The binder covers a patch of loops and helices on arsenate reductase from Alphaproteobacteria, a surface rich in arginine, lysine and threonine. All structures and outcomes here are computed, and none rests on a binding measurement.

Target: MVLYGLKTCDTCRKALKALNADFVDVRADGVPQEVLAEAQAHFGDRLLNTRSTTWREMDEAARQGAPLDLIAAHPTLMKRPLIVDGDQMYLGWDKATQAALGA

Starting nanobody: DVQLVESGGGLVNPGGSLRLSCAASGRTSSIITSGWFRQAPGKEREFVVAIFNDGGTHDAVSLEGRFTISRDNAKNTVYLQINSLRPEDTAVYYCASNEKPSDDDAEDEGAYDYWGQGTLVTVSS

Structure prediction before any mutation:
Amino acid sequence: MVLYGLKTCDTCRKALKALNADFVDVRADGVPQEVLAEAQAHFGDRLLNTRSTTWREMDEAARQGAPLDLIAAHPTLMKRPLIVDGDQMYLGWDKATQAALGA
Amino acid sequence: DVQLVESGGGLVNPGGSLRLSCAASGRTSSIITSGWFRQAPGKEREFVVAIFNDGGTHDAVSLEGRFTISRDNAKNTVYLQINSLRPEDTAVYYCASNEKPSDDDAEDEGAYDYWGQGTLVTVSS
């Protein structure tokens, strides 16, 4: 089980405390391209965080880029946590995700 | 609601130190994460440091560890210790807090629900 996120994110800190997961700091290490592609297939538009300062500081032309390219260039644009457990993926730390992971 | 009031700003010499305070009042038991931001003249407000509910902290890498956050829960007060002050540290310093766990990065202003009015720190050049 791997958790992609930020230690500066409250929900990531809560999820890490509740789970026995390996942590990947997406700001430092990014997210592997194959993981991003699978997450995009799974979550679609939910994957991109347009509320971030990174998004608001981008000019309009940059915002029109492909979501996977944007997240690869700016990992904090990915919503978090992204939790990968074998073939299963989860996005966020809501009650449904907590129940599914036994938390 | 939560109200935040910063204090402790003033004029300091380069190389000096200063401690800012952020006093919280109102529904302070709901505060999960507190942070400090600053805005230099003509610049956008930028992240300085945050303290999380579990007591862990995170500071902006560009500030080279010169900024330390601490918390006194008995006084509902968060502090910013600024060491080795430089002229480029001249800014209005704001404290901020959230009321519930955030999905946002604590470096992002969007992670915070409440903001103080700011306190001015001027480092002589």
């Amino acid at each position: 089980m791997v958790l992609y996120g930020l230690k500066t994110c409250d929900t990531c800190r809560k999820a890490l405390k509740a789970l026995n997961a390996d942590f990947v700091d997406v700001r430092a290490d990014g997210v592997p391209q194959e993981v991003l592609a699978e997450a995009q297939a799974h979550f679609g538009d939910r994957l991109l965080n347009t509320r971030s300062t990174t998004w608001r500081e981008m000019d309009e032309a940059a915002r029109q880029g492909a979501p996977l390219d944007l997240i690869a260039a700016h990992p904090t644009l990915m919503k978090r946590p992204l939790i990968v457990d074998g073939d299963q993926m989860y996005l966020g730390w809501d009650k449904a995700t907590q129940a599914a992971l036994g938390a | 609601d939560v109200q935040l009031v910063e204090s402790g700003g003033g004029l300091v010499n380069p190389g000096g130190s200063l401690r800012l305070s952020c006093a919280a009042s109102g529904r302070t038991s709901s505060i999960i994460t507190s942070g400090w931001f600053r805005q230099a003249p003509g610049k956008e407000r930028e992240f300085v440091v945050a303290i999380f509910n579990d007591g862990g902290t995170h500071d902006a890498v560009s500030l080279e560890g010169r900024f330390t956050i601490s918390r006194d829960n008995a006084k509902n007060t968060v502090y910013l210790q600024i060491n080795s002050l430089r002229p480029e540290d001249t800014a209005v310093y704001y404290c901020a807090s959230n009321e519930k766990p955030s999905d946002d990065d604590a470096e992002d202003e969007g992670a915070y629900d409440y903001w103080g009015q700011g306190t001015l720190v001027t480092v002589s050049s």

Numbering runs sequentially along each chain, without an antibody scheme. Changes are always in the binder, and each variant is built on and compared with the working design, the best so far.

## Variant 1

How does A106P/D108S, in CDR3, fare?

Result: It comes out far behind in the prediction, with no reliable pose. A106 made a backbone hydrogen bond with target T8, and D108 bonded to target T53 and formed a salt bridge with target R56. Proline lacks a backbone NH and serine lacks charge, so either could be responsible.

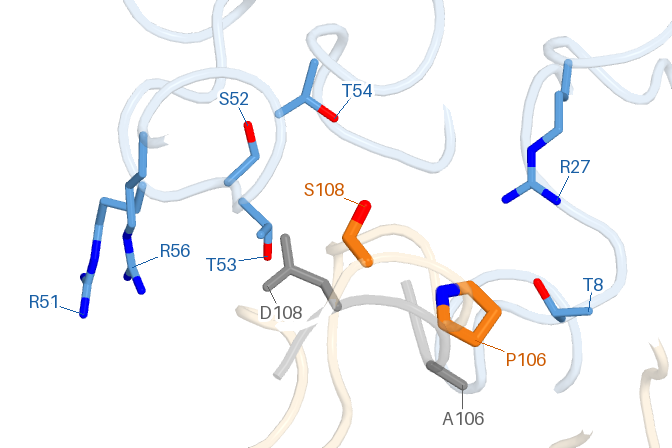
D108S and A106P near target T8, T53 and R56, with old side chains gray, new ones orange and target residues blue. Dashes in these pictures mark polar contacts in a single prediction; a bond that most other predictions lack is treated as absent in the text.

## Variant 2

What follows from F52L/G110Q, in CDR2 and CDR3?

Result: The pair comes out ahead in the prediction and becomes the working design. L52 rests against target T8 and R13, as phenylalanine did, while Q110 packs against target R56, which glycine only grazed. A hydrogen bond to target D10 from binder N98 gives way to a backbone one from binder N53. The added packing may help, but neither change is tested alone.

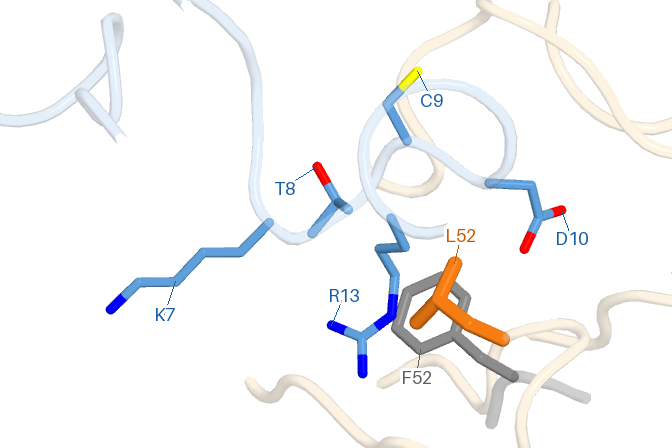
F52L beside target T8, D10 and R13.

## Variant 3

Where does P101R/D104Y/E107Q/Q110N, all in CDR3, stand?

Result: The prediction puts it behind. Salt bridges from D104 to target R51 and from E107 to target R27 disappear, as does the backbone pairing of binder S102 with target D10 and T11. New hydrogen bonds from R101, Q107 and N110, to target T11, R27 and T53 respectively, apparently do not compensate.

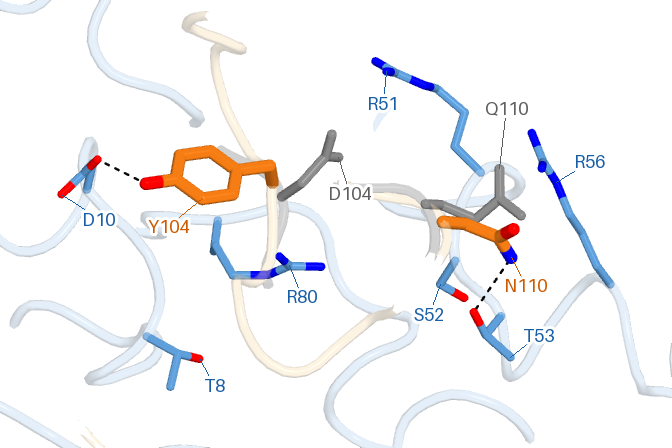
Q110N and D104Y near target R51, T53 and R56.

## Variant 4

What does D103F/D108Q do in CDR3?

Result: It falls far behind in the prediction and has no dependable pose. D103 made backbone hydrogen bonds to target T11 and R80, and D108 bonded to target T53. Both replacements are larger and uncharged, which may suit this basic surface poorly.

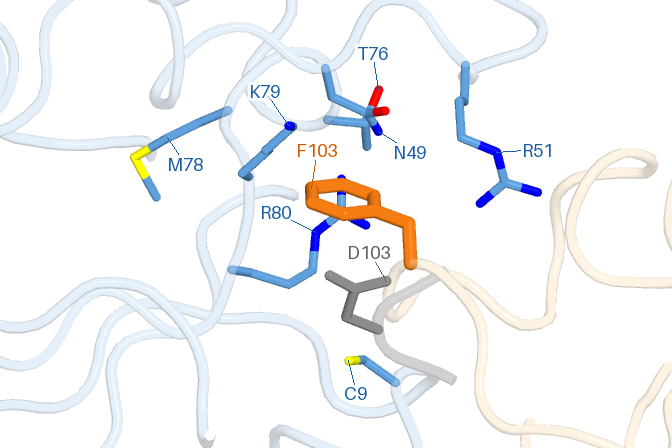
D103F near target R51, K79 and R80, with the variant laid onto the earlier design's pose.

## Variant 5

How does CDR3 respond to S102T/D105V?

Result: This variant comes out far behind in the prediction, its placement uncertain. S102 paired its backbone with target D10 and T11. D105 touched target L6, hydrogen-bonded to target T8 and formed a salt bridge with target R27. Threonine keeps serine's hydroxyl, but valine can make neither polar interaction, so it is the likelier cause.

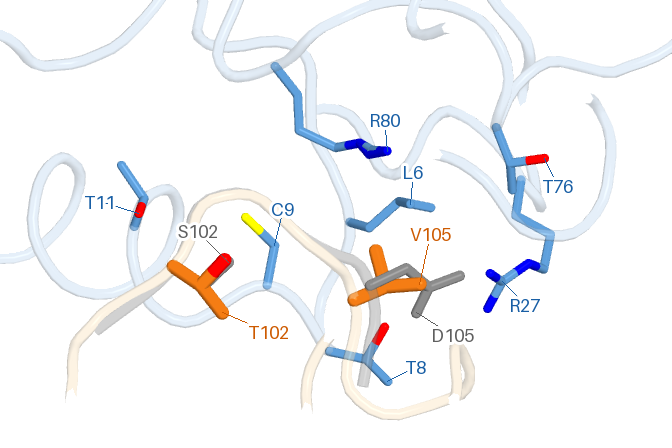
D105V and S102T near target T8, T11 and R27.

## Variant 6

What about T33H/S102R, in CDR1 and CDR3?

Result: In the prediction it comes out ahead, and both changes are carried forward. H33 keeps threonine's hydrogen bond to target D10. R102 retains the backbone bonds to target T11, but loses the pairing with target D10 and brings a positive charge near target R51. These contacts do not explain the gain.

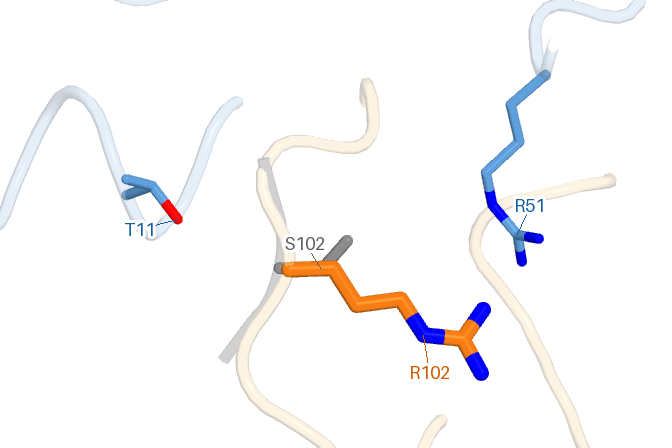
S102R beside target T11 and R51.

## Variant 7

How does the CDR3 pair R102L/D105N compare?

Result: It lands far behind in the prediction, without a trustworthy pose. R102 held target T11 through backbone bonds, which leucine could in principle make too. Asparagine resembles D105 in shape but cannot form its salt bridge with target R27. The charge may therefore matter, though leucine is not ruled out.

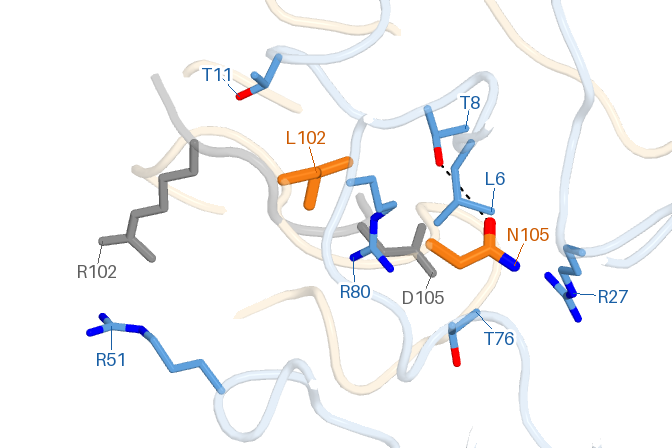
D105N and R102L near target T8, T11 and R27.

## Variant 8

What is the effect of D104E/E107Q in CDR3?

Result: The variant comes out behind in the prediction. E104 keeps the salt bridge with target R51, but Q107 loses the one with target R27 and only brushes that residue. Backbone hydrogen bonds from binder D103 to target T11 and from binder Q110 to target R51 also vanish, while binder R102 gains one to target D10. The longer acid may shift the loop.

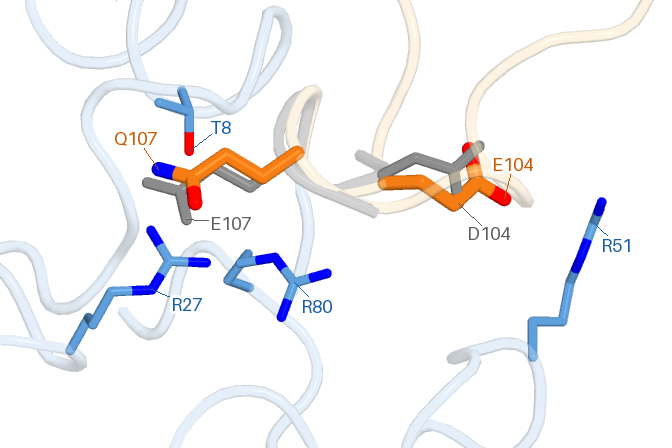
D104E and E107Q near target R27 and R51.

## Variant 9

Where does P101V/E109Y, also in CDR3, place?

Result: The prediction leaves it far behind, in a different pose. P101 had no steady contact and E109 only grazed target T53; now V101 lies against target E57 and Y109 against target T8. Residues with little contact may still shape the loop, as rigid proline often does.

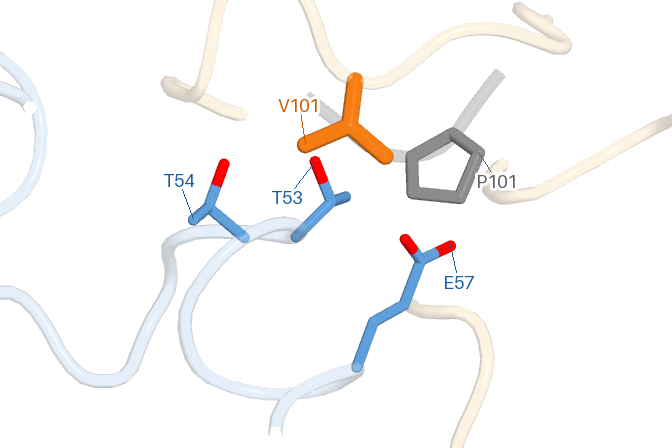
P101V near target T53, T54 and E57, with the old binder laid onto the new pose.

## Variant 10

What comes of D104Y/Q110G in CDR3?

Result: It comes out behind in the prediction. Y104 packs and hydrogen-bonds with target R51 but cannot keep the salt bridge. Glycine gives up Q110's hydrogen bonds to target R51 and R56 and its packing on the latter. Binder R102 no longer sits near target R51, but that relief seems insufficient.

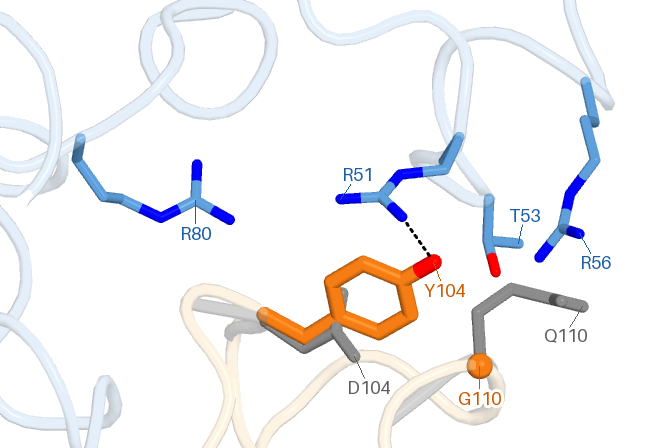
D104Y and Q110G near target R51, T53 and R56.

## Variant 11

How does L52F/N98R/R102T/Q110G, across CDR2 and CDR3, perform?

Result: This set also ends up behind in the prediction. F52 touches target T8 and R13 as leucine did, and R98 merely skims target D10. T102 pairs its backbone with target D10 and T11, so threonine can fit here. G110 again loses the hold on target R51 and R56, while binder N53 and D54 lose contacts with target D10, R13 and K17. These losses plausibly outweigh new packing by binder P101 and D103.

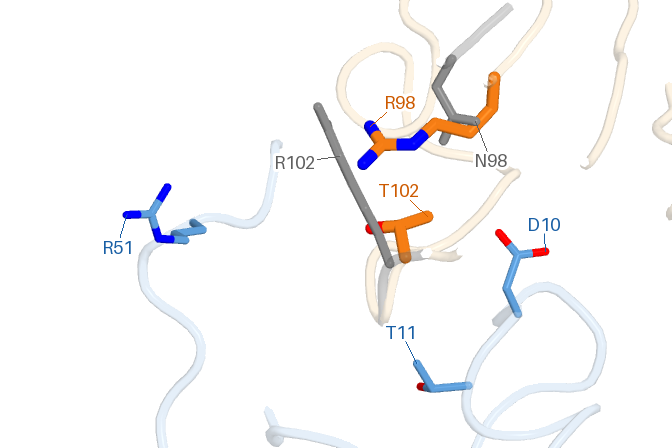
R102T and N98R near target D10, T11 and R51.

## Variant 12

What happens with P101Q/D104E in CDR3?

Result: The prediction places it behind. Q101 adds packing and a hydrogen bond to the backbone of target D10, and E104 keeps the salt bridge with target R51. As in variant 8, binder Q110 loses its backbone bond to target R51, hinting that aspartate's shorter reach fits better at 104.

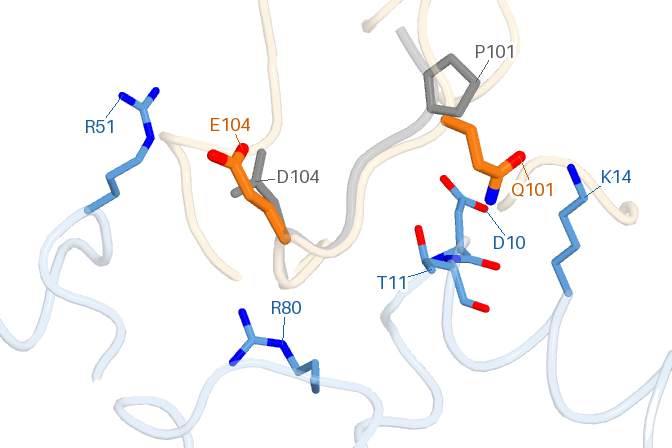
D104E and P101Q near target D10 and R51.

## Variant 13

How does I32S/N98R/R102S/E107Q, in CDR1 and CDR3, fare?

Result: It comes out ahead in the prediction and becomes the working design. S32, like isoleucine, only grazes target D10. S102 keeps the backbone bonds to target T11 and removes a positive charge near target R51, though R98 introduces another. Q107 still packs against target R27 without the salt bridge, which thus appears dispensable. The contacts offer no clear reason for the gain.

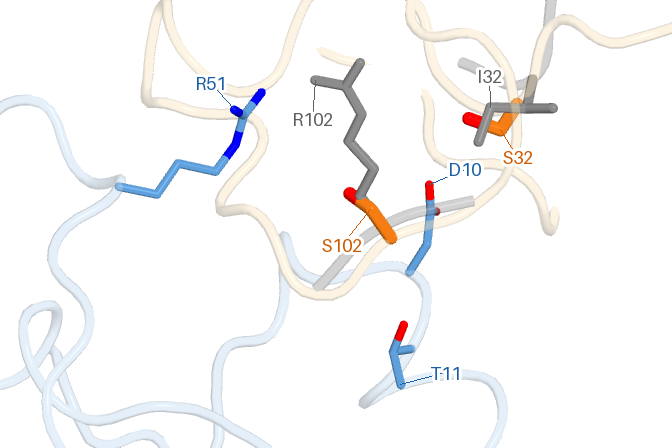
R102S and I32S near target D10, T11 and R51.

## Variant 14

What does N53H/P101I/D104G/D105E, in CDR2 and CDR3, bring?

Result: It drops far behind in the prediction, with no credible pose. N53 made a backbone bond to target D10, which P101 only brushed, and D104 and D105 formed salt bridges with target R51 and R27 respectively. Glycine removes one acid and glutamate lengthens the other, but no single change can be blamed.

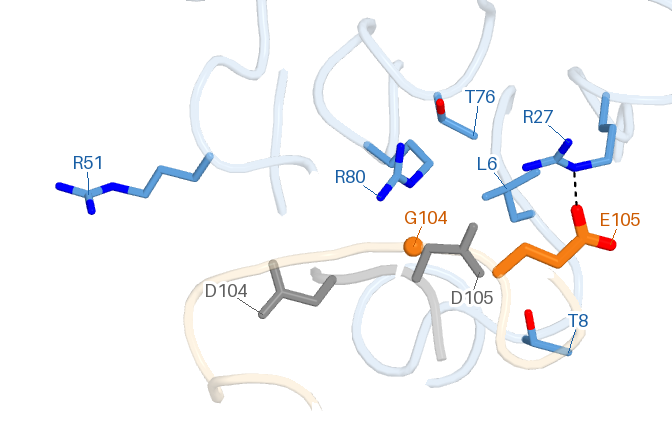
D105E and D104G near target T8, R27 and R51.

## Variant 15

Where does D54N/S102N, in CDR2 and CDR3, stand?

Result: The pair comes out far behind in the prediction, and its pose is unresolved. D54 formed salt bridges with target R13 and K17, which neutral asparagine cannot. S102 bonded to target T11 through its backbone and has tolerated other side chains, so the lost charge is the stronger suspect.

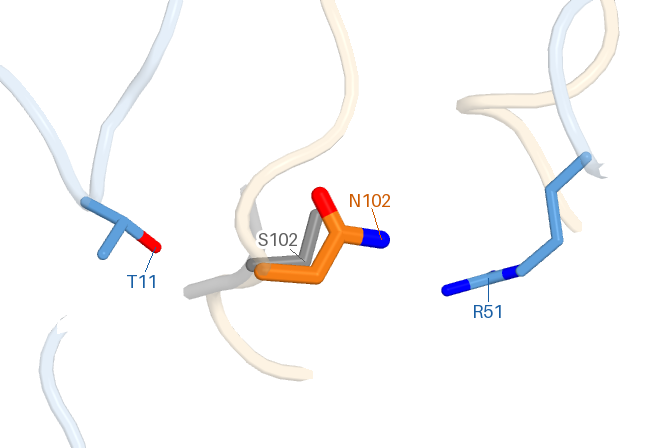
S102N near target T11 and R51.

## Variant 16

How does D103L/A106H, in CDR3, compare?

Result: The prediction has it far behind, again without a reliable pose. D103 made backbone bonds to target T11 and R80, and A106 sat against target T8. Added bulk at either position may disturb these close backbone approaches.

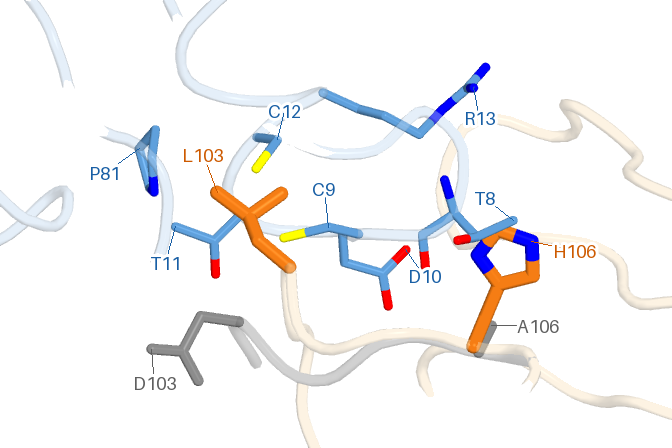
D103L and A106H near target T8, C9 and T11, with the variant laid onto the earlier design's pose.

## Variant 17

What follows from G56N/A106S, in CDR2 and CDR3?

Result: It comes out far behind in the prediction. N56 packs against target R13, which glycine only grazed. S106 keeps the backbone pairing with target T8 and trades alanine's packing for a hydrogen bond, while binder Q107 loses its packing against target R27. These modest shifts do not explain so large a drop.

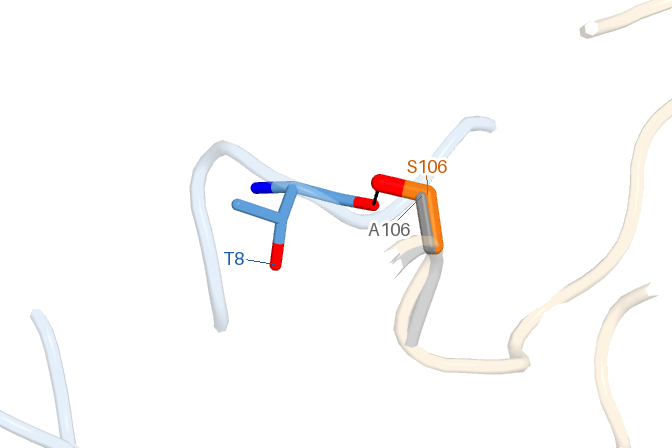
A106S beside target T8.

## What the target wants

The best design overall is variant 13, which carries I32S/T33H/F52L/N98R/E107Q/G110Q relative to the start. It comes out far ahead of the starting nanobody in the prediction, with a confidently modelled interface.

Final design: DVQLVESGGGLVNPGGSLRLSCAASGRTSSISHSGWFRQAPGKEREFVVAILNDGGTHDAVSLEGRFTISRDNAKNTVYLQINSLRPEDTAVYYCASREKPSDDDAQDEQAYDYWGQGTLVTVSS

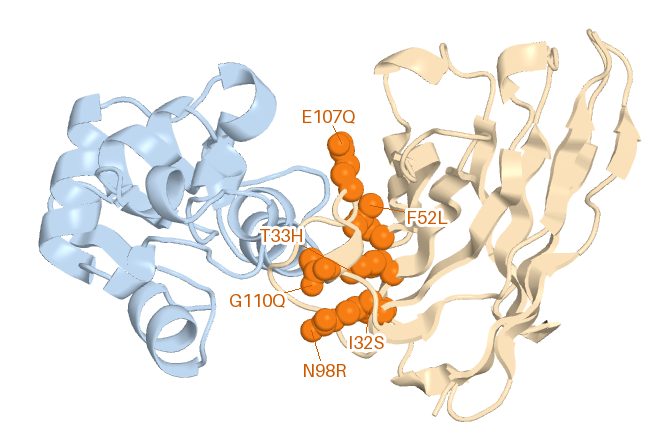
The whole final complex, with the target pale blue, the binder pale orange and side chains that differ from the start as orange spheres.

Because changes always came in groups, preferences at single positions are inferences. The predictions favor short acids facing the target's basic residues: binder D54 at target R13 and K17, binder D104 at target R51, and binder D105 at target R27. They also favor a CDR3 lying close to the target, with binder S102 and D103 bonding through their backbones to target T11, small A106 against target T8, and D108 bonding to target T53.

Around this core, the favored binder has histidine at 33 bonding to target D10, leucine at 52 against target T8 and R13, and glutamine at 110 reaching target R56. Position 107 can do without its charge, and 102 accepts serine or arginine. The predictions argue against neutralizing or lengthening the core aspartates, enlarging A106, replacing P101 or returning 110 to glycine, even when a replacement adds a contact of its own.